The target was a DUF2267 domain-containing protein from Zoogloea sp., possibly a single domain of it: MSTPVLDPASASTLRQRSCAGVLRCALLGNLQDAAEAIGRCVAGHDRDTVLALPALREEIMASLEVMRESVMALPEADKADMPDVPWAAWEGLRLVVGGSAREWRDQVWTVIHELVPTTLQGVTRHLGLLNGRPTVKRNSQPTKLPPGRVS

The starting design was a 90-residue minibinder: MKKKSKEEVAREVLEEVYYNLREMLNNPEYANITVEELAEEEFALAEEYEEDYGVELSDEVYAEVLKLVLRFDFEVKRIYREKKKKKKKK

Modelled complex:
């Protein structure tokens, strides 16, 4: 179908352009998914019970890590497009274990009850505005592994 | 003479990507793969499906593929930290 106009140099340029838009959507989608998972963990619980249950605590902390990693990976230009999201709060976030268990719990509660829902609202609104963005094409060939291996 | 729709192809791509990444979690050979290398491999898989079925998958599908790749990368980092914690407990 396509004419042989794509060469290795063109593929590299196309991939770079593709990755920028796709990366933004992937990071914002992960933020949304992780925030929603935290919301489900918090529902029906209060400050004292949500972090006392090991399964909920583990999922909340894993999801917070996903959110923080996603924020740190998101390009500044994309953050500038969403000024309602408190990016600086994420970038400065320190869940320091140097204090009492109560202090740590109160810090986490503030994050999951205030910062996370605020972030989710901004990200969800932005993703709703981006529906229908341009398509991206890939033309990379997988490197062959020994026969029978997935590349 | 039924063809697979773009939606069916997209679903199959994401299922295969998910399966591949889950298999990789238990294989130490992948502990040092970069997220860029992994994304390229899984994007290439999606491109093979496009070629095989004559469809063009959207940026949204490729974003979903990358979401899975990023979640895999986060999980590998978490598993590595958990192994270090277990050693320190001893």
């Amino acid at each position: 179908m396509s004419t042989p106009v794509l060469d290795p140099a063109s593929a590299s340029t196309l991939r770079q352009r593709s990755c920028a838009g796709v990366l933004r959507c992937a990071l914002l989608g992960n933020l949304q998914d992780a925030a929603e998972a935290i919301g489900r963990c918090v529902a029906g619980h209060d400050r004292d019970t949500v972090l006392a249950l090991p399964a909920l605590r583990e999922e909340i902390m894993a999801s917070l890590e996903v959110m923080r990693e996603s924020v740190m990976a998101l390009p500044e230009a994309d953050k500038a497009d969403m000024p309602d999201v408190p990016w600086a709060a994420w970038e400065g976030l320190r869940l320091v274990v140097g204090g009492s268990a109560r202090e740590w719990r109160d810090q986490v509660w503030t994050v999951i009850h205030e910062l996370v829902p605020t972030t989710l609202q901004g990200v969800t609104r932005h993703l709703g505005l981006l529906n229908g963005r341009p398509t991206v094409k890939r033309n990379s060939q997988p490197t062959k592994l020994p026969p029978g291996r997935v590349s | 003479m039924k063809k697979k729709s773009k939606e069916e192809v997209a679903r199959e791509v994401l299922e295969e990507v998910y399966y591949n990444l889950r298999e990789m979690l238990n294989n130490p050979e992948y502990a040092n793969i970069t997220v860029e290398e992994l994304a390229e491999e899984e994007f290439a898989l999606a491109e093979e499906y496009e070629e095989d079925y004559g469809v063009e998958l959207s940026d949204e599908v490729y974003a979903e593929v990358l979401k899975l790749v990023l979640r895999f990368d986060f999980e590998v980092k978490r598993i590595y930290r958990e192994k270090k914690k277990k050693k320190k407990k001893k």

The site lay mainly on two helical stretches of the target, Val22 to Asp33 and Glu58 to Ser70, which mixed hydrophobic and charged side chains. The binder met it with helix 4. Binder Ala63, Leu66 and Leu70 packed along target Val22 to Leu27, while binder Arg71 and Phe74 lay against target Val66. Binder Lys67 and Arg81 formed salt bridges with target Asp33 and Glu65, respectively.

All structures and binding effects described here were computed, not measured. Each variant carried substitutions in the binder and was compared with the reference, the best design up to that point.

## Positions 40 and 62

Changing glutamate 40 to serine and tyrosine 62 to glycine gave a poorer predicted binder, and the starting design remained the reference. The variant could not be placed reliably on the target. Binder Glu40, in helix 3, had made no lasting contact, and Tyr62 had only grazed target Val22. Glycine may have loosened helix 4, although the two effects were not separated.

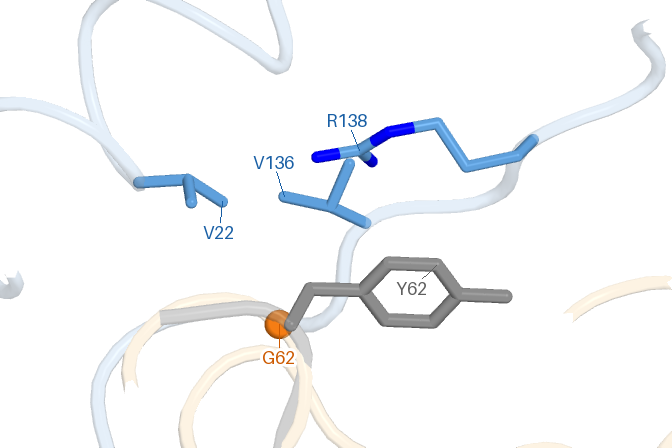
Tyrosine 62 to glycine, laid onto the earlier pose near target Val22, Val136 and Arg138, with the old side chain gray, the new one orange and target residues blue. Dashes in these pictures mark polar contacts in a single prediction; a bond that most other predictions lack is treated as absent in the text.

## Position 78

Arginine 78 to tyrosine ranked higher and became the reference. The arginine, in helix 4, had found no steady partner, whereas the tyrosine packed against target Ala62 in a shifted pose. A broad ring probably suited the exposed surface around this small residue better than a flexible, charged chain.

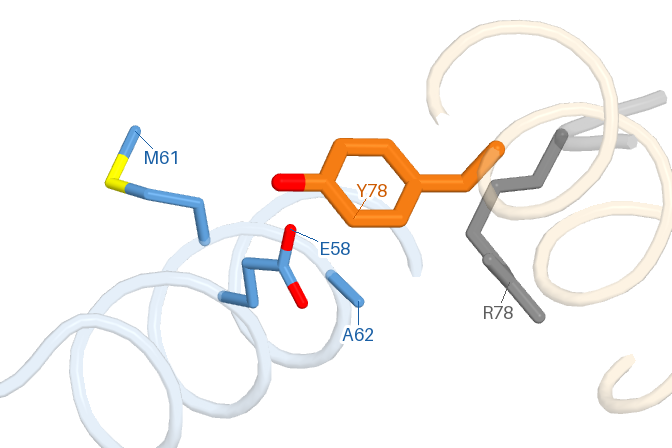
Arginine 78 to tyrosine, with target Glu58, Met61 and Ala62.

## Positions 19 and 71

Together, tyrosine 19 to alanine and arginine 71 to lysine were expected to help, and both were carried forward. Binder position 19, in helix 1, had no stable contact before or after. Arg71 had packed on target Val66, while the shorter lysine only brushed target Asn30 as the pose moved. These contacts did not explain the gain.

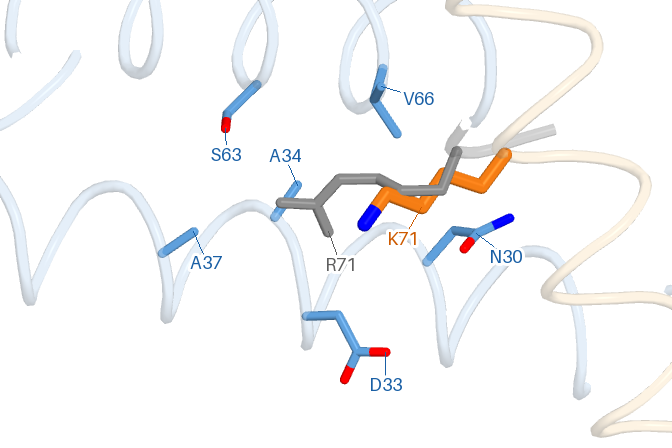
Arginine 71 to lysine, with target Asn30, Asp33 and Val66.

## Positions 66 and 71

The variant with leucine 66 to glutamine and lysine 71 to arginine ranked far lower and was dropped. No dependable pose emerged. Binder Leu66 had nestled against target Val22, Leu23 and Ala26, where a polar amide would plausibly be costly to bury. Lys71 had made only a glancing contact with target Asn30, but its replacement may also have contributed.

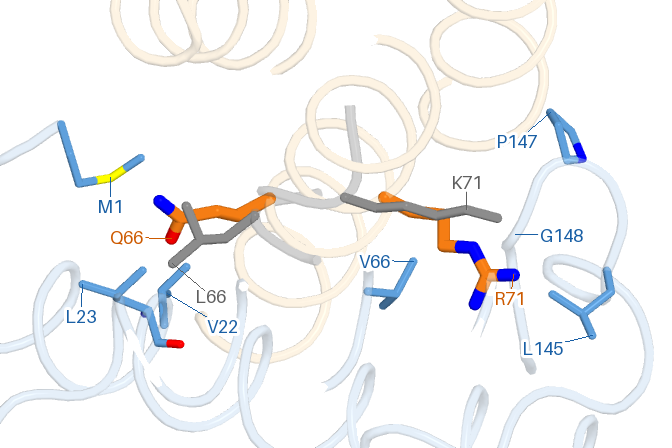
Leucine 66 to glutamine and lysine 71 to arginine, with target Val22, Leu23 and Val66.

## Positions 43 and 47

Phenylalanine 43 to tyrosine with glutamate 47 to aspartate was expected to hurt, so neither was kept. Both sat in binder helix 3. In the altered pose, Tyr43 just reached target Val22, where the phenylalanine had lacked a regular contact. The shorter Asp47 lost the glutamate's packing on target Leu14. Either substitution could have been responsible.

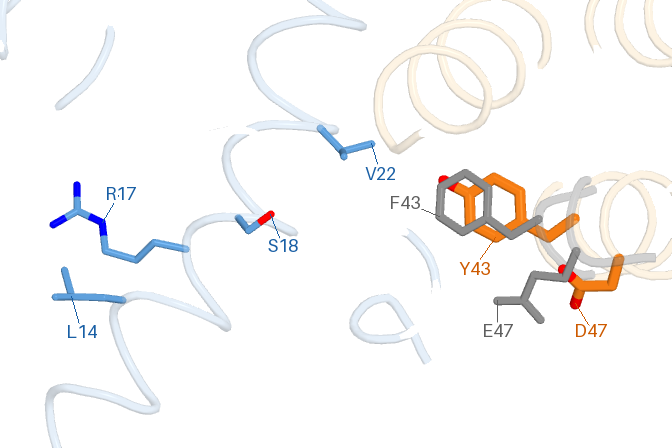
Glutamate 47 to aspartate and phenylalanine 43 to tyrosine, with target Leu14, Arg17 and Val22.

## Positions 48 and 74

Glutamate 48 to leucine plus phenylalanine 74 to leucine made a much poorer predicted binder, leaving the reference unchanged. Binder Phe74 had spanned target Leu27, Glu69 and Ser70, while the leucine met target Val66 and Glu69. The pose shifted, and binder Tyr78 lost its packing on target Glu65. Position 48 made no steady contact in either form, so the loss may have reflected the rearrangement or a newly exposed hydrophobic side chain.

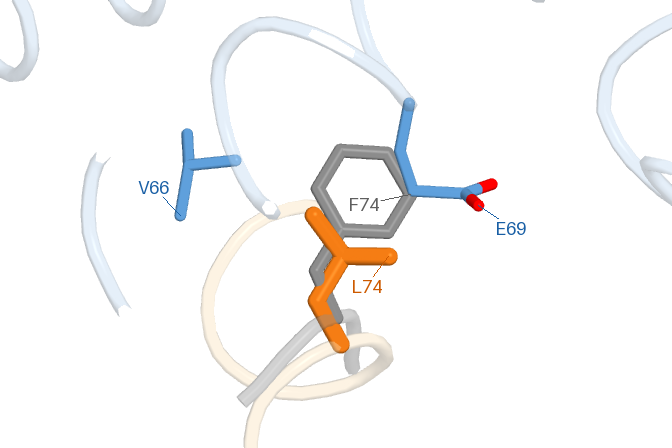
Phenylalanine 74 to leucine, with the old binder laid onto the new pose beside target Val66 and Glu69.

## Positions 39 and 75

Alanine 39 to glutamine and glutamate 75 to leucine produced a better predicted binder, which became the reference. Binder Glu75 had only skimmed target Val66, but the leucine packed on both Ala62 and Val66 of the target in an adjusted pose. Position 39 had no persistent contact either way. Matching a nonpolar side chain to a nonpolar patch was the likelier source of the gain, though it was not tested alone.

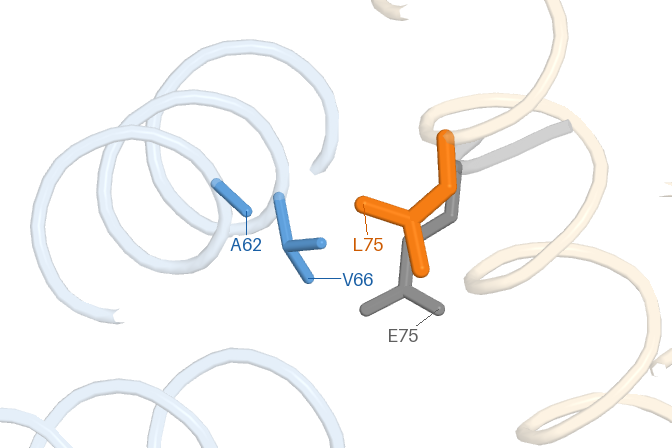
Glutamate 75 to leucine, with target Ala62 and Val66.

## Positions 70 and 81

Combining leucine 70 to isoleucine with arginine 81 to tyrosine ranked far lower, and the pair was discarded. Binder Ile70 still packed on target Leu27, though the pose changed. Arg81 had formed a salt bridge with target Glu65 while sitting near the like charge of target Arg68. The neutral tyrosine lost that bridge and gained no steady contact in return.

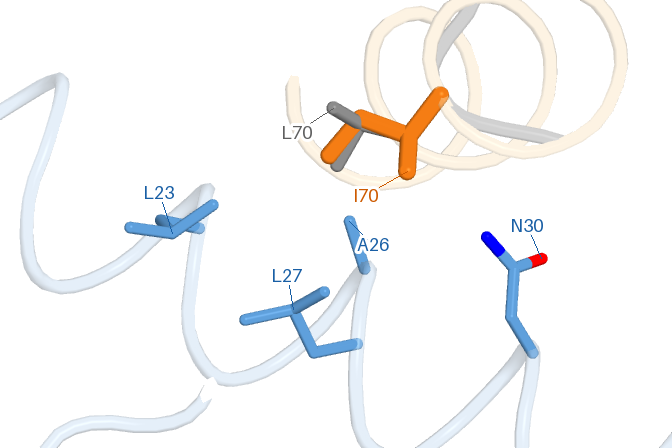
Leucine 70 to isoleucine, with the old binder laid onto the new pose near target Leu23, Ala26, Leu27 and Asn30.

## Position 70

On its own, leucine 70 to isoleucine ranked lower and was not kept. The contact with target Leu27 survived, but the pose moved. Isoleucine branches closer to the backbone, which may have fitted this spot less well. The drop was smaller than in the preceding variant, suggesting that Tyr81 had added a cost there.

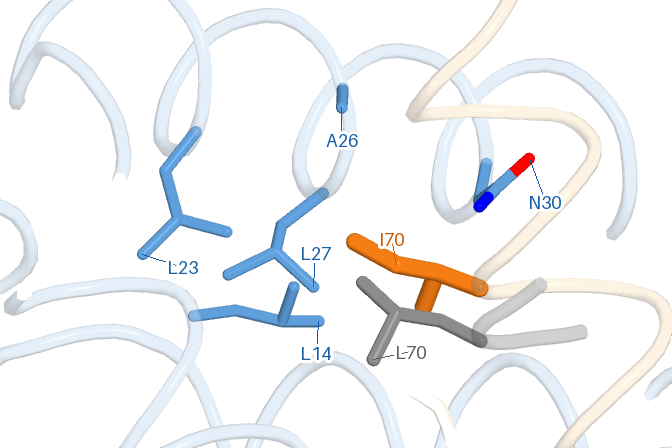
Leucine 70 to isoleucine, with target Leu23, Ala26, Leu27 and Asn30.

## Positions 39 and 59

Glutamine 39 to asparagine with aspartate 59 to serine was a poorer predicted binder, and the reference stood. Neither amide at binder position 39 held a contact. In helix 4, Asp59 had lightly touched target Val22, and the serine grazed target Ser18 and Val22 in a shifted pose. Such faint contacts offered no clear explanation.

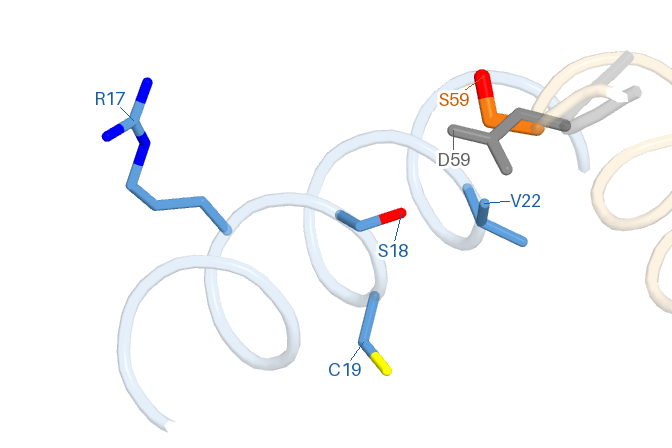
Aspartate 59 to serine, with target Arg17, Ser18 and Val22.

## Positions 67 and 70

Lysine 67 to leucine and leucine 70 to phenylalanine were expected to hurt greatly and were set aside. The variant's placement on the target was uncertain. Binder Lys67 had packed along target Ala26, Gly29 and Asn30, with a backbone hydrogen bond to Asn30 and a salt bridge to target Asp33. Leucine could not supply that charge, and the bulkier Phe70 may have crowded target Leu27.

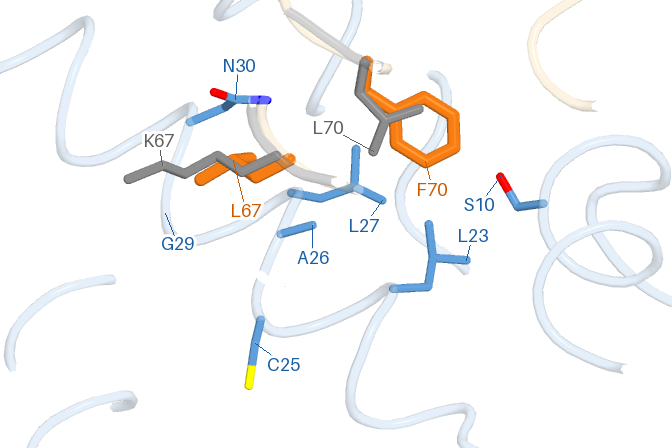
Lysine 67 to leucine and leucine 70 to phenylalanine, laid onto the earlier pose near target Ala26, Leu27, Gly29 and Asn30.

## Positions 74 and 81

Phenylalanine 74 to serine with arginine 81 to aspartate ranked about level with the reference, which was retained. In a different pose, binder Ser74 kept target Val66 and Glu69 but lost target Leu27 and Ser70. Asp81 gave up both the bridge to target Glu65 and the closeness to target Arg68. Unless the substitutions offset each other, neither the ring nor that bridge was essential.

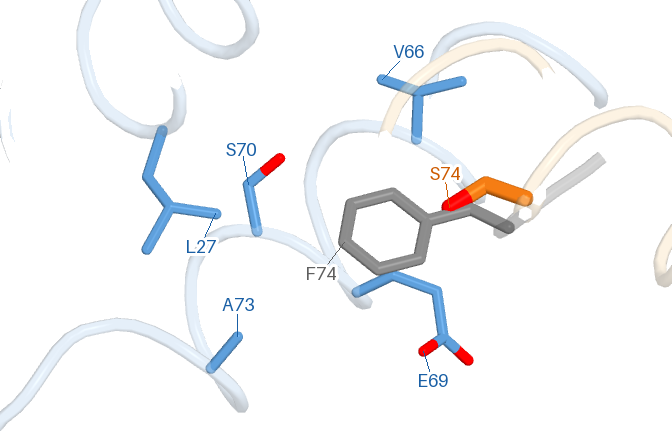
Phenylalanine 74 to serine, with target Leu27, Val66, Glu69 and Ser70.

## Positions 39 and 78

The pairing of glutamine 39 to alanine and tyrosine 78 to arginine ranked lower and was not adopted. As the pose moved, binder Ala39 brushed target Leu14. Arg78 kept the packing on target Glu65 and gained a salt bridge to target Glu58, but lost target Ala62. This agreed with the earlier preference for tyrosine, suggesting that the new bridge did not make up for the ring.

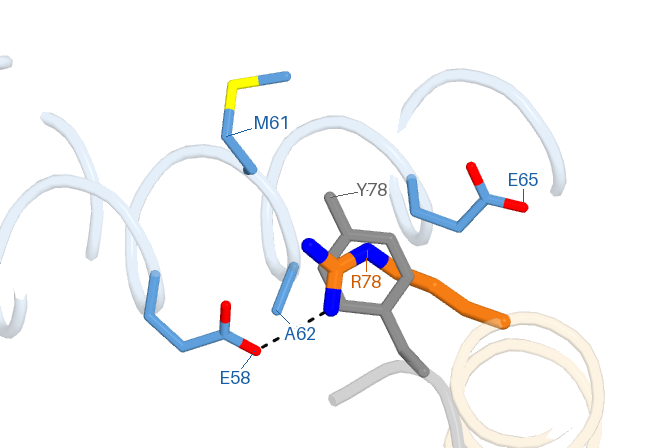
Tyrosine 78 to arginine, with target Glu58, Met61, Ala62 and Glu65.

## Positions 36 and 78

Glutamate 36 to alanine with tyrosine 78 to lysine gave a far poorer predicted binder and was rejected. Binder position 36, in helix 3, had no steady contact with either residue. The pose changed, and Lys78 held neither of the tyrosine's partners, target Ala62 and Glu65. Positive charge again seemed a poor replacement for aromatic packing, despite the nearby target glutamates.

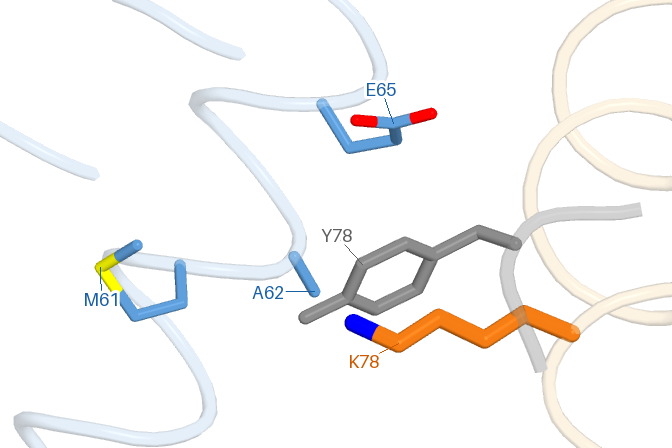
Tyrosine 78 to lysine, with target Met61, Ala62 and Glu65.

## Positions 44 and 74

Alanine 44 to glycine and phenylalanine 74 to isoleucine ranked higher, and this variant became the reference. Binder position 44, in helix 3, made no lasting contact before or after. With a shift in pose, Ile74 kept target Val66 and Glu69, gave up target Leu27 and Ser70, and added target Glu65. Its compact shape may have seated better against that target helix, but the glycine's share was unknown.

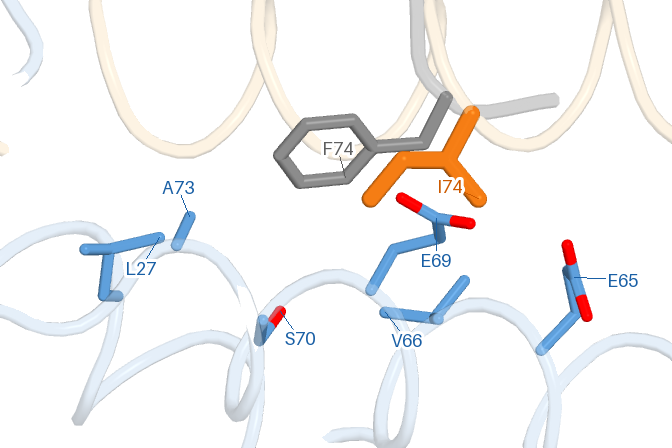
Phenylalanine 74 to isoleucine, with target Leu27, Glu65, Val66, Glu69 and Ser70.

## Positions 71 and 74

Lysine 71 to arginine with isoleucine 74 to phenylalanine was expected to hurt considerably, and neither was carried forward. Binder Arg71 added a faint touch on target Asp33 to those on target Asn30 and Val66. Phe74 regained target Leu27 and Ser70 but lost target Glu65, and the pose shifted. Two larger side chains about one helical turn apart may have hindered close seating.

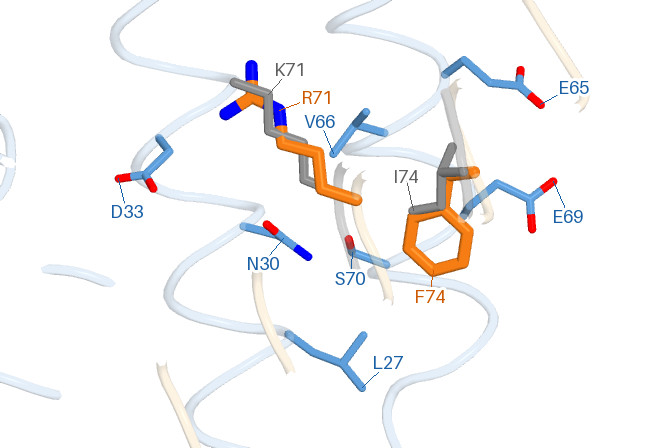
Isoleucine 74 to phenylalanine and lysine 71 to arginine, with target Leu27, Asn30, Asp33, Glu65 and Val66.

## Positions 47 and 68

Glutamate 47 to aspartate plus leucine 68 to asparagine left predicted binding about the same, and the reference stayed. Binder Glu47 had formed a salt bridge with target Arg17, while the aspartate paired with target Arg15 in a shifted pose. Position 68, although in helix 4, had no steady target contact in either form.

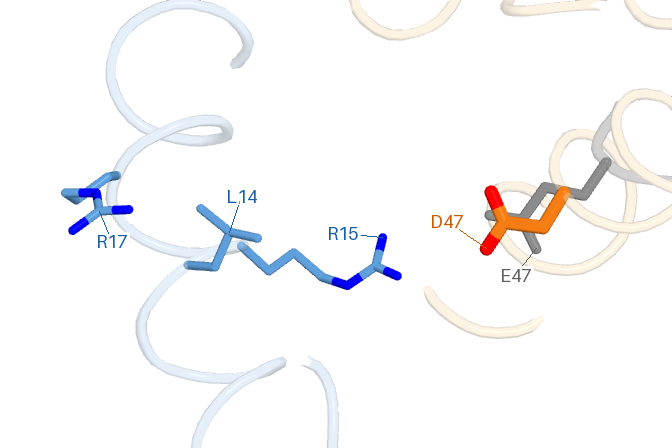
Glutamate 47 to aspartate, with target Leu14, Arg15 and Arg17.

## Position 47

Glutamate 47 to aspartate alone ranked much like the reference and was not kept. The pose moved, and the bridge to target Arg17 disappeared without replacement. That bridge therefore appeared to contribute little, and Asn68 in the preceding variant was probably close to neutral too.

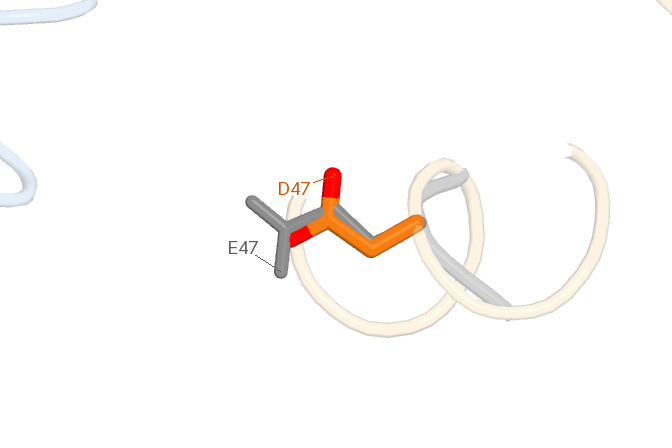
Glutamate 47 to aspartate, with the old binder laid onto the new pose and no target residue near enough to draw.

## The overall best design

The best design was the variant that introduced Gly44 and Ile74, and it also carried Ala19, Gln39, Lys71, Leu75 and Tyr78. It ranked far higher than the starting design, and its interface was predicted with confidence.

Its sequence was: MKKKSKEEVAREVLEEVYANLREMLNNPEYANITVEELQEEEFGLAEEYEEDYGVELSDEVYAEVLKLVLKFDILVKYIYREKKKKKKKK

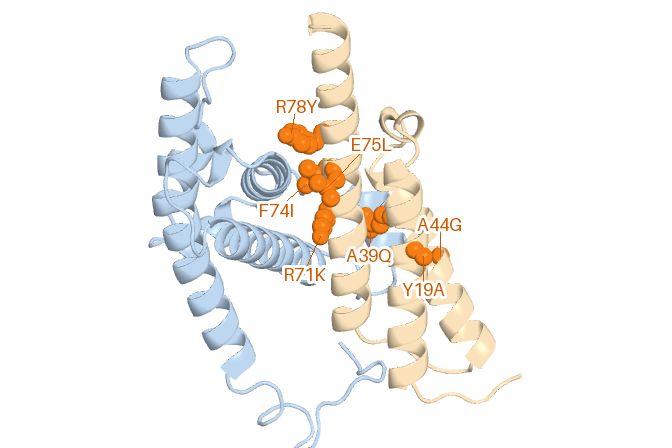
The final complex, with the target pale blue, the binder pale orange and side chains that differ from the start shown as orange spheres.

## What the target wanted

The predictions favored a binder whose helix 4 covered two nonpolar patches. At the first, binder Ala63, Leu66 and Leu70 met target Val22, Leu23, Ala26 and Leu27, with Lys67 alongside reaching target Asp33. At the second, binder Ile74, Leu75 and Tyr78 covered target Met61, Ala62, Val66 and the neighboring glutamates.

The clearest preferences, each tested alone, were tyrosine over arginine at binder position 78 and leucine over isoleucine at 70. Paired substitutions also pointed to leucine at 66 and 75, lysine at 67 and 71, and isoleucine at 74, although the requirement at 74 was not simple, since serine was tolerated in one variant and leucine fared badly in another.

The predictions argued against glycine at binder position 62, a polar residue at 66, a bulky ring at 70, arginine at 71, a basic residue at 78 and tyrosine at 81, mostly on the evidence of paired changes. The outlying salt bridges from binder Glu47 and Arg81 appeared to matter less than well-fitted packing along helix 4.